# A helical minibinder against a dynein tail domain

The surface this binder covers is formed mostly by helices and the loop residues between them, with hydrophobic side chains lying among polar and charged ones. It belongs to a dynein heavy chain tail domain-containing protein from Anura, the frogs and toads. All structures and binding effects described here come from computational models of the complex, not from measurements.

Target sequence: MRYVCMPEDSALLSLHKSLRRCLDVIDEQQEEWYRALIDCVPLVNTLNNLVDQLLICERVNFSQTPLRGFSILHHQIFYKLEEGIDVTLEKLNRNVRILQGVRDAVSHHVGSVLHVYAVNADEINLETTLERTANSPSLADILEWLKDTEKFFRNQHLERKNLLYMGNDHLQDIRNLYNTWEKLNDLSSIRQNIVQGTVQMMYIFAHCCPVIRDDKWGT

Starting binder, 64 residues: GLDEFLAEFDEDDPEESVEDAFERFMSSAAEFMAAAGGATDEEIKRIADKGFEILSRGIKRKNS

This is the structural model for those sequences.
Amino acid sequence: MRYVCMPEDSALLSLHKSLRRCLDVIDEQQEEWYRALIDCVPLVNTLNNLVDQLLICERVNFSQTPLRGFSILHHQIFYKLEEGIDVTLEKLNRNVRILQGVRDAVSHHVGSVLHVYAVNADEINLETTLERTANSPSLADILEWLKDTEKFFRNQHLERKNLLYMGNDHLQDIRNLYNTWEKLNDLSSIRQNIVQGTVQMMYIFAHCCPVIRDDKWGT
Amino acid sequence: GLDEFLAEFDEDDPEESVEDAFERFMSSAAEFMAAAGGATDEEIKRIADKGFEILSRGIKRKNS
């Protein structure tokens, strides 16, 4: 054994190990998140089309022709359209449950990193936590980024779940669902690009633990 | 009869909006049922199926 293991060194090794695991999960889970959103695109389009068809059906008026059979006919068409909406919303809800699984995985592993930090906080020098280099973020920067990323997935899932819940109860809200869903997809695309750009730097930080400064690591 | 009436609406005219096609169909269906003195539940179901088909033309136009 070349070095006596110091409490701060043991704490930093535990934190870097937890961080590497968390980054692997985020990278993997982003792919599943994106795949689920792709599967939602045709469903959201179908839902929007059914609402348009329902509005066309509602605007047809035969007040000048008070035929009982016509009223029944109109009702049957309207019912088929509503049934299509319900089926499409159910399929969207299945995809939102996949998004929930991604959120749960990210929240769990980010929570684990934050827990490891909190348990070892007394052993980690504040200067080490706040130290930045020209090309490397601080540990504090990384922990903040993890918190922001977890919050992003949590809020994304919550907003989509709420949109589908409102669509079940209020047909007029389904018209707004398409626009809001597209906005949420744009935000997810931006977050994905940020994650891809920063994950590489975070992996470098996680593998360049200050405790392991042995010359055999080179460069 | 009913078969002949429904056949009049088999052709999708891309120059006619789906809304206009549906309004024209529902208006014609009202006239057909009035001339026949009403319609049975089975006849109404068949007319409704055609109406749904006409509304669905909008999906095919948007997706193609």

The binder's second helix runs across target residues Ile56, Val60, Phe70 and Leu73. Its third helix stretches from the target's Ile72, past Lys80 and Leu81, to Gln53 and Asn49. Each trial makes one mutation in the incumbent, the best design so far, which at first is the starting binder.

## The hydrophobic faces of the second and third helices

Trial 1 is L55V, in the third helix. The binder's Leu55 rests against target Gln53 and Ile56 and also has a backbone hydrogen bond with that glutamine. Predicted affinity is lower with valine, and the variant cannot be placed reliably on the target. Valine is shorter and branches closer to the backbone, so it may fail to reach the surface that leucine covers.

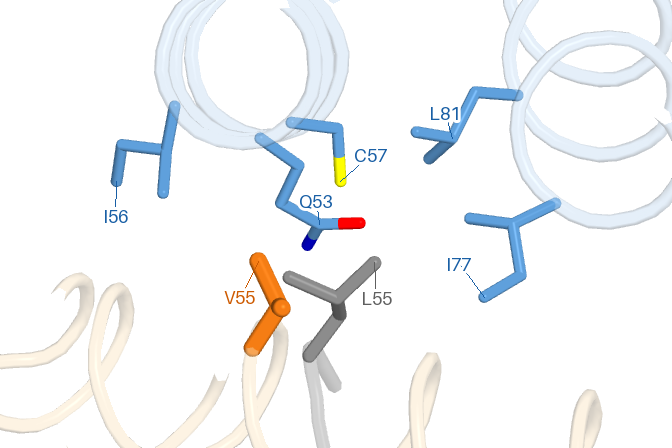
L55V near target Gln53 and Ile56, with the old side chain in gray, the new one in orange and target residues in blue. In every panel, a dashed line is a polar contact in that particular model; the text counts only contacts that most of the models share.

In trial 2, A48W puts tryptophan in place of a binder alanine that only grazes target Leu73, Gln76 and Ile77. The mutation is computed to be unfavorable. No dependable binding geometry emerges, but a plausible reading is that the gap over this alanine is too shallow for a double ring.

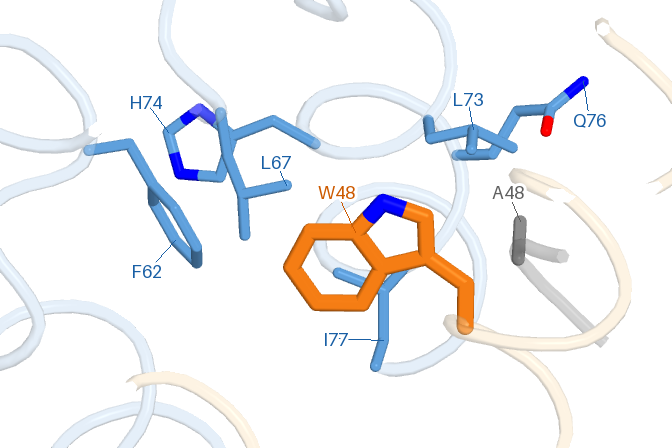
A48W beside target Leu73, Gln76 and Ile77.

Trial 3, L55S, gives the binder a small polar side chain where leucine meets target Gln53 and Ile56. It ranks worse than the incumbent, and its position on the target is uncertain. Like valine, serine probably leaves hydrophobic surface uncovered, and its hydroxyl is costly to bury without a partner.

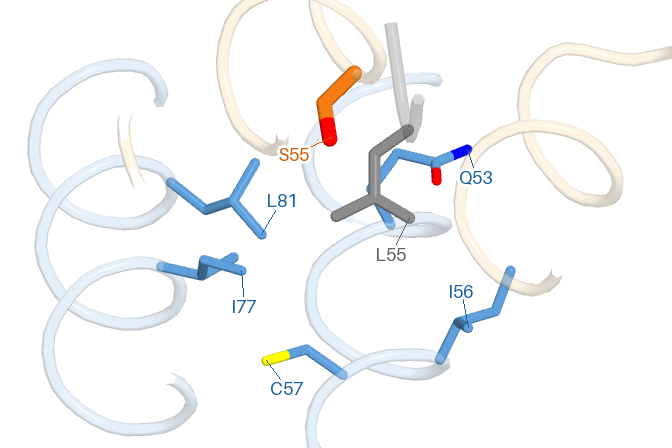
L55S with target Gln53, Ile56 and Leu81.

Trial 4 moves to the second helix with F22M. The binder's Phe22 nestles among target Ile56, Cys57, Val60 and Ile77. Methionine is predicted to destabilize the complex, and the model yields no trustworthy contacts. Although hydrophobic, a thin, flexible chain may be a poor substitute for a broad, rigid ring.

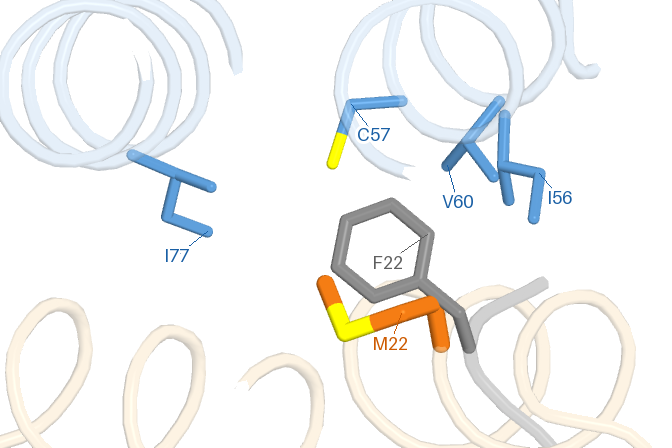
F22M among target Ile56, Cys57, Val60 and Ile77.

The binder's Ile44, which leans on target Ile72 and Leu73, becomes phenylalanine in trial 5. This mutation, I44F, lowers predicted affinity. The arrangement of the two chains is left in doubt, so any reason is tentative, but the ring may be too bulky for a spot that accommodates isoleucine.

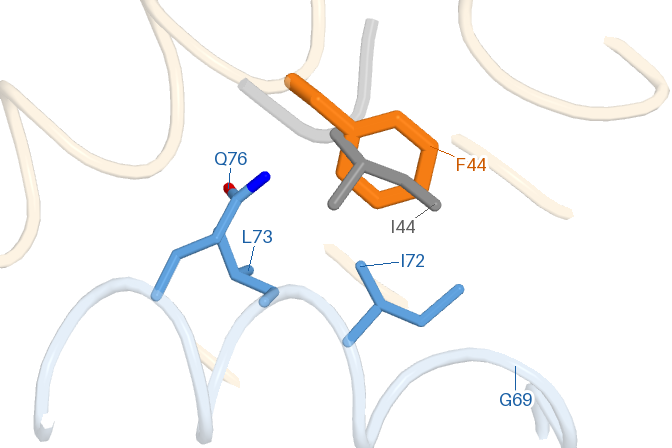
I44F next to target Ile72, Leu73 and Gln76.

Trial 6 is L55Y, which exchanges the binder leucine lying against target Gln53 and Ile56 for a large aromatic residue. The variant ranks worse and has no well-defined binding mode. Since smaller and larger replacements have both lost, the site appears to select for leucine's shape.

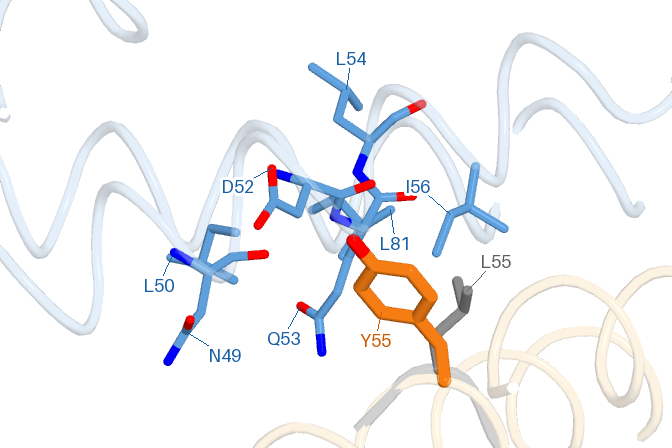
L55Y, overlaid on the earlier design's pose, near target Gln53, Ile56 and Leu81.

In trial 7, M33K changes a second-helix methionine that covers target Leu67, Gly69 and Phe70. Lysine is computed to be unfavorable, with no reliable placement of the binder. Both side chains are long and flexible, but lysine ends in a charge, which this nonpolar patch probably cannot compensate.

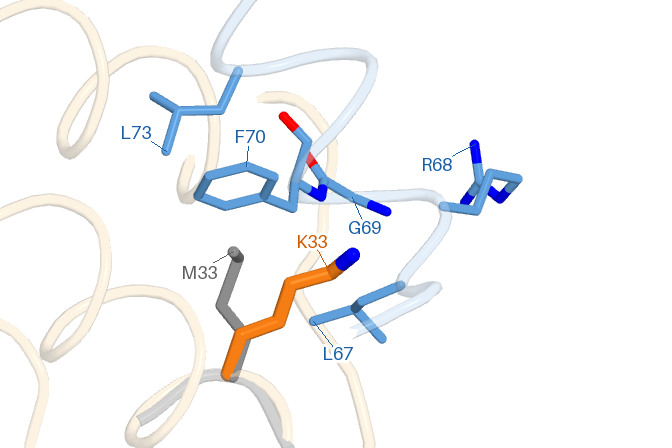
M33K, overlaid on the earlier design's pose, beside target Leu67, Gly69 and Phe70.

Trial 8, F22N, swaps the binder ring seated among target Ile56, Cys57, Val60 and Ile77 for a short amide. Predicted affinity falls, and the model is too uncertain to show what asparagine touches. Together with F22M, this suggests that the patch favors both hydrophobicity and the bulk of a ring.

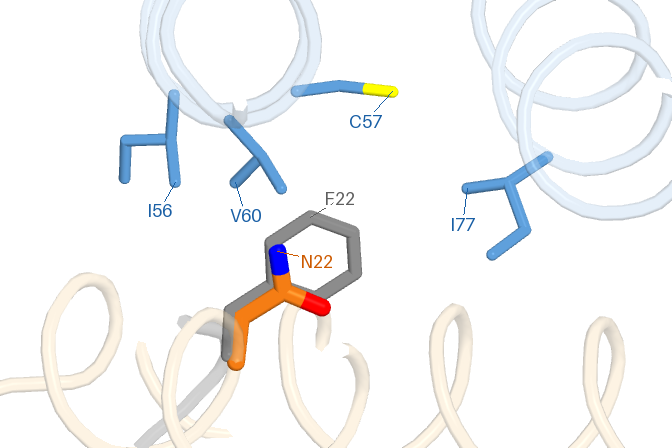
F22N, overlaid on the earlier design's pose, with target Ile56, Cys57, Val60 and Ile77.

Trial 9 is A29I, enlarging a second-helix alanine that makes only glancing contact with target Leu73. The mutation is predicted to destabilize the complex, so the starting binder remains the incumbent. There is no convincing docked structure to inspect, though a branched side chain here might crowd the target or the binder's own helices.

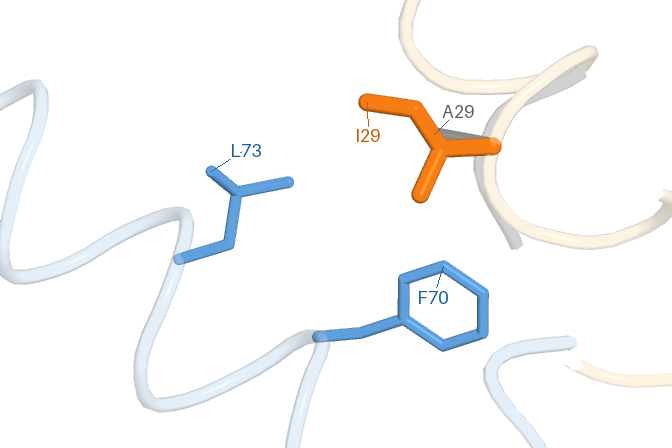
A29I near target Phe70 and Leu73.

## Around the target's Leu73, Gln76 and Lys80

Trial 10 reverses a charge on the third helix with K45D. The binder's Lys45 just brushes target Gln76. The variant ranks better and becomes the incumbent. Its Asp45 forms a salt bridge with target Lys80, the same lysine that pairs with binder Asp49 in the starting design. The likely benefit is that a positive charge near that lysine gives way to a complementary one. Elsewhere, binder Glu23 picks up target Val60 and binder Met33 reaches target Leu73, while binder Met26 loses touch with target Ile77.

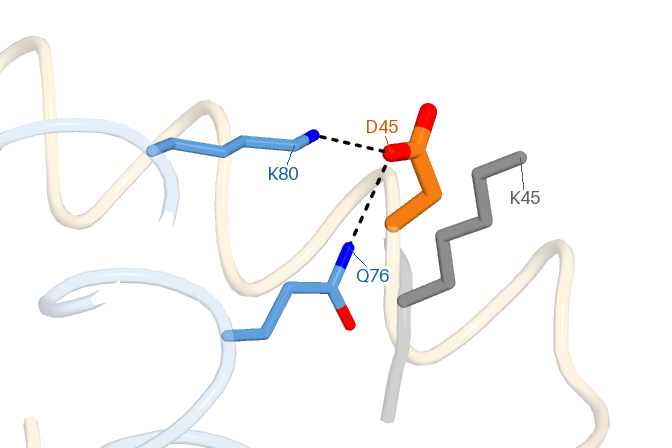
K45D with target Gln76 and Lys80.

Trial 11 adds I47M to the design carrying K45D. The binder's Ile47 sits against target Leu73. Predicted affinity is higher, and the mutation is carried forward. Methionine touches the same leucine, so the contacts do not explain the gain, although its flexibility may allow a more comfortable fit.

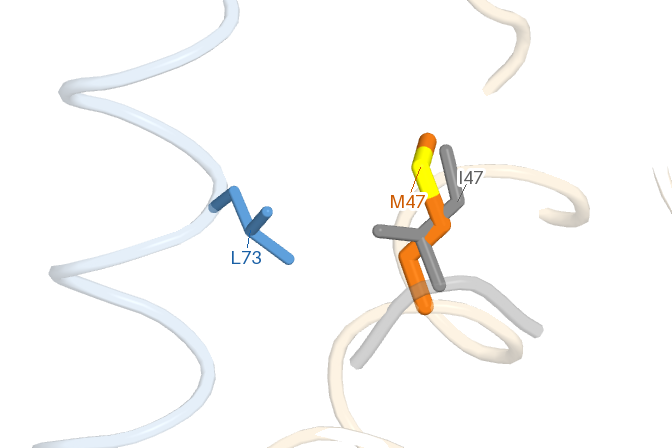
I47M beside target Leu73.

## Around the target's Arg59, Leu81 and Gln53

In trial 12, E19W replaces a second-helix glutamate that lies against target Ile56 and Arg59 and forms a salt bridge with the arginine. The result is computed to be strongly unfavorable. Tryptophan still touches both residues, but the salt bridge is gone, and binder Met33 slips off target Leu73. The lost charge pairing may contribute, as may a shift in the helix to make room for the ring.

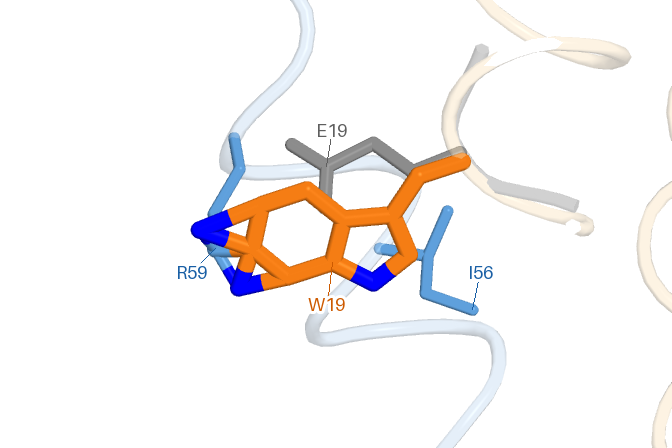
E19W against target Ile56 and Arg59.

Trial 13 is F52V, on the third helix. In the incumbent, binder Phe52 contacts target Leu50 and Leu81. Predicted affinity is far higher, and F52V joins K45D and I47M in the new incumbent.

The binder's Val52 settles against target Lys80 and Leu81. Along the same helix, binder Ala48 gains contact with target Ile77, and binder Ile59 with target Asp52 and Gln53. This suggests that the ring was propping the helix away from the surface and that valine lets it lie closer. The gain comes even though binder Glu23 leaves target Val60 and salt bridges break between binder Glu19 and target Arg59 and between binder Lys62 and target Asp52. A missing bridge is therefore unlikely to be the whole explanation for E19W.

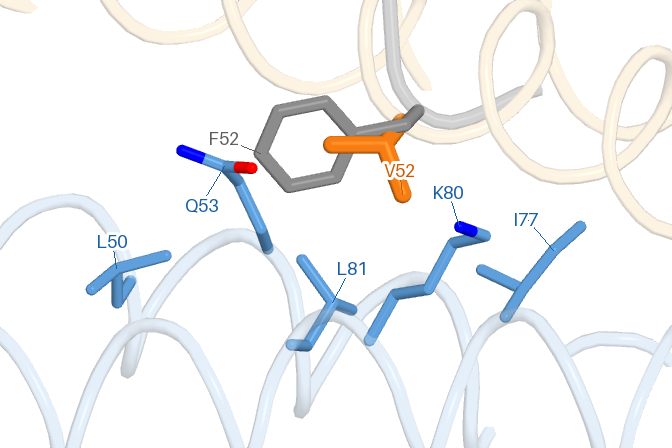
F52V among target Leu50, Lys80 and Leu81.

Trial 14, S56A, removes the hydroxyl from a binder serine at the fringe of contact with target Gln53. It ranks about the same, and the incumbent stays. Alanine is just as peripheral. The salt bridge between binder Glu19 and target Arg59 returns without a clear benefit, another sign that this pair may count for little by itself.

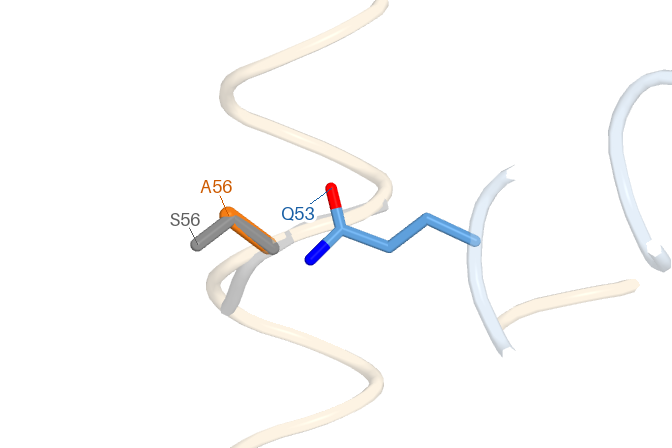
S56A near target Gln53.

Trial 15 is L55D. In the incumbent, binder Leu55 still presses on target Gln53 and Ile56. Aspartate is predicted to destabilize the complex severely, and no credible bound arrangement is found. It probably combines the loss of leucine's fit with the cost of burying a charge beside a hydrophobic side chain.

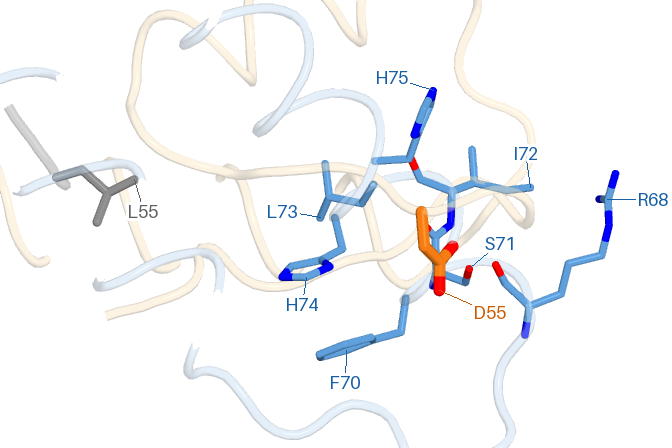
L55D, overlaid on the earlier design's pose, with target Phe70, Leu73 and His74 among the residues drawn.

Trial 16, S56Q, puts a longer polar side chain in place of the binder serine that skims target Gln53. Predicted affinity is essentially unchanged, so serine is kept. Glutamine also makes little contact, and the position seems tolerant because it engages the target so lightly.

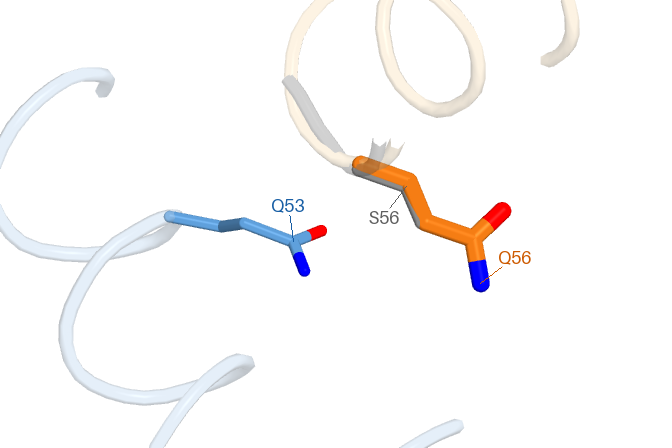
S56Q beside target Gln53.

## The whole interface

The best design of the series carries K45D, I47M and F52V. It ranks far better than the starting binder, and its interface is modelled with confidence.

Final sequence: GLDEFLAEFDEDDPEESVEDAFERFMSSAAEFMAAAGGATDEEIDRMADKGVEILSRGIKRKNS

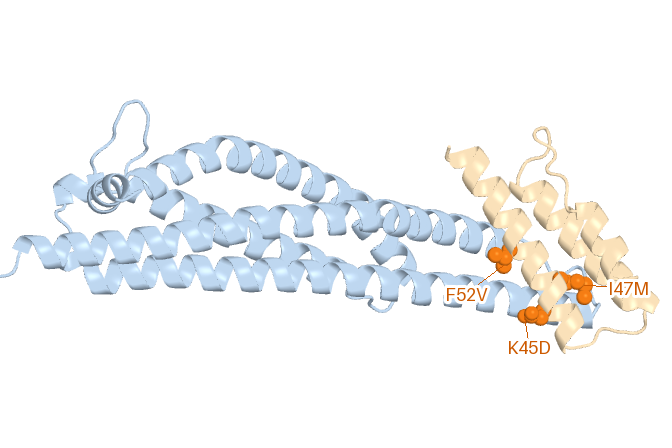
The final complex, with the target in pale blue, the binder in pale orange and the side chains changed by K45D, I47M and F52V as orange spheres.

The predictions favor a binder with closely fitted hydrophobic side chains on both helices. On the second, they favor an aromatic Phe22 for the target patch of Ile56, Cys57, Val60 and Ile77, and an uncharged Met33, which joins binder Met26 and Ala30 over the target region around Phe70 and Leu73. On the third, they favor Leu55 against target Gln53 and Ile56, Ile44 and a flexible Met47 against target Leu73, and a compact Val52 against target Lys80 and Leu81.

Among polar contacts, the best support is for negative charge facing target Lys80, supplied by binder Asp45 alongside Asp49. Farther along, binder Ile59 contacts target Asn49 and Asp52, and binder Asn63 hydrogen-bonds to both, though no trial varies either position. Binder position 56 accepts serine, alanine or glutamine about equally.

On the binder, the predictions argue against large replacements for Glu19, Ala29, Ile44 and Ala48, against polar or charged residues at positions 22, 33 and 55, and against trading Phe22 or Leu55 for the differently shaped hydrophobic residues tried here. In these models, the target favors side chains that let the helices sit close over those that simply add bulk.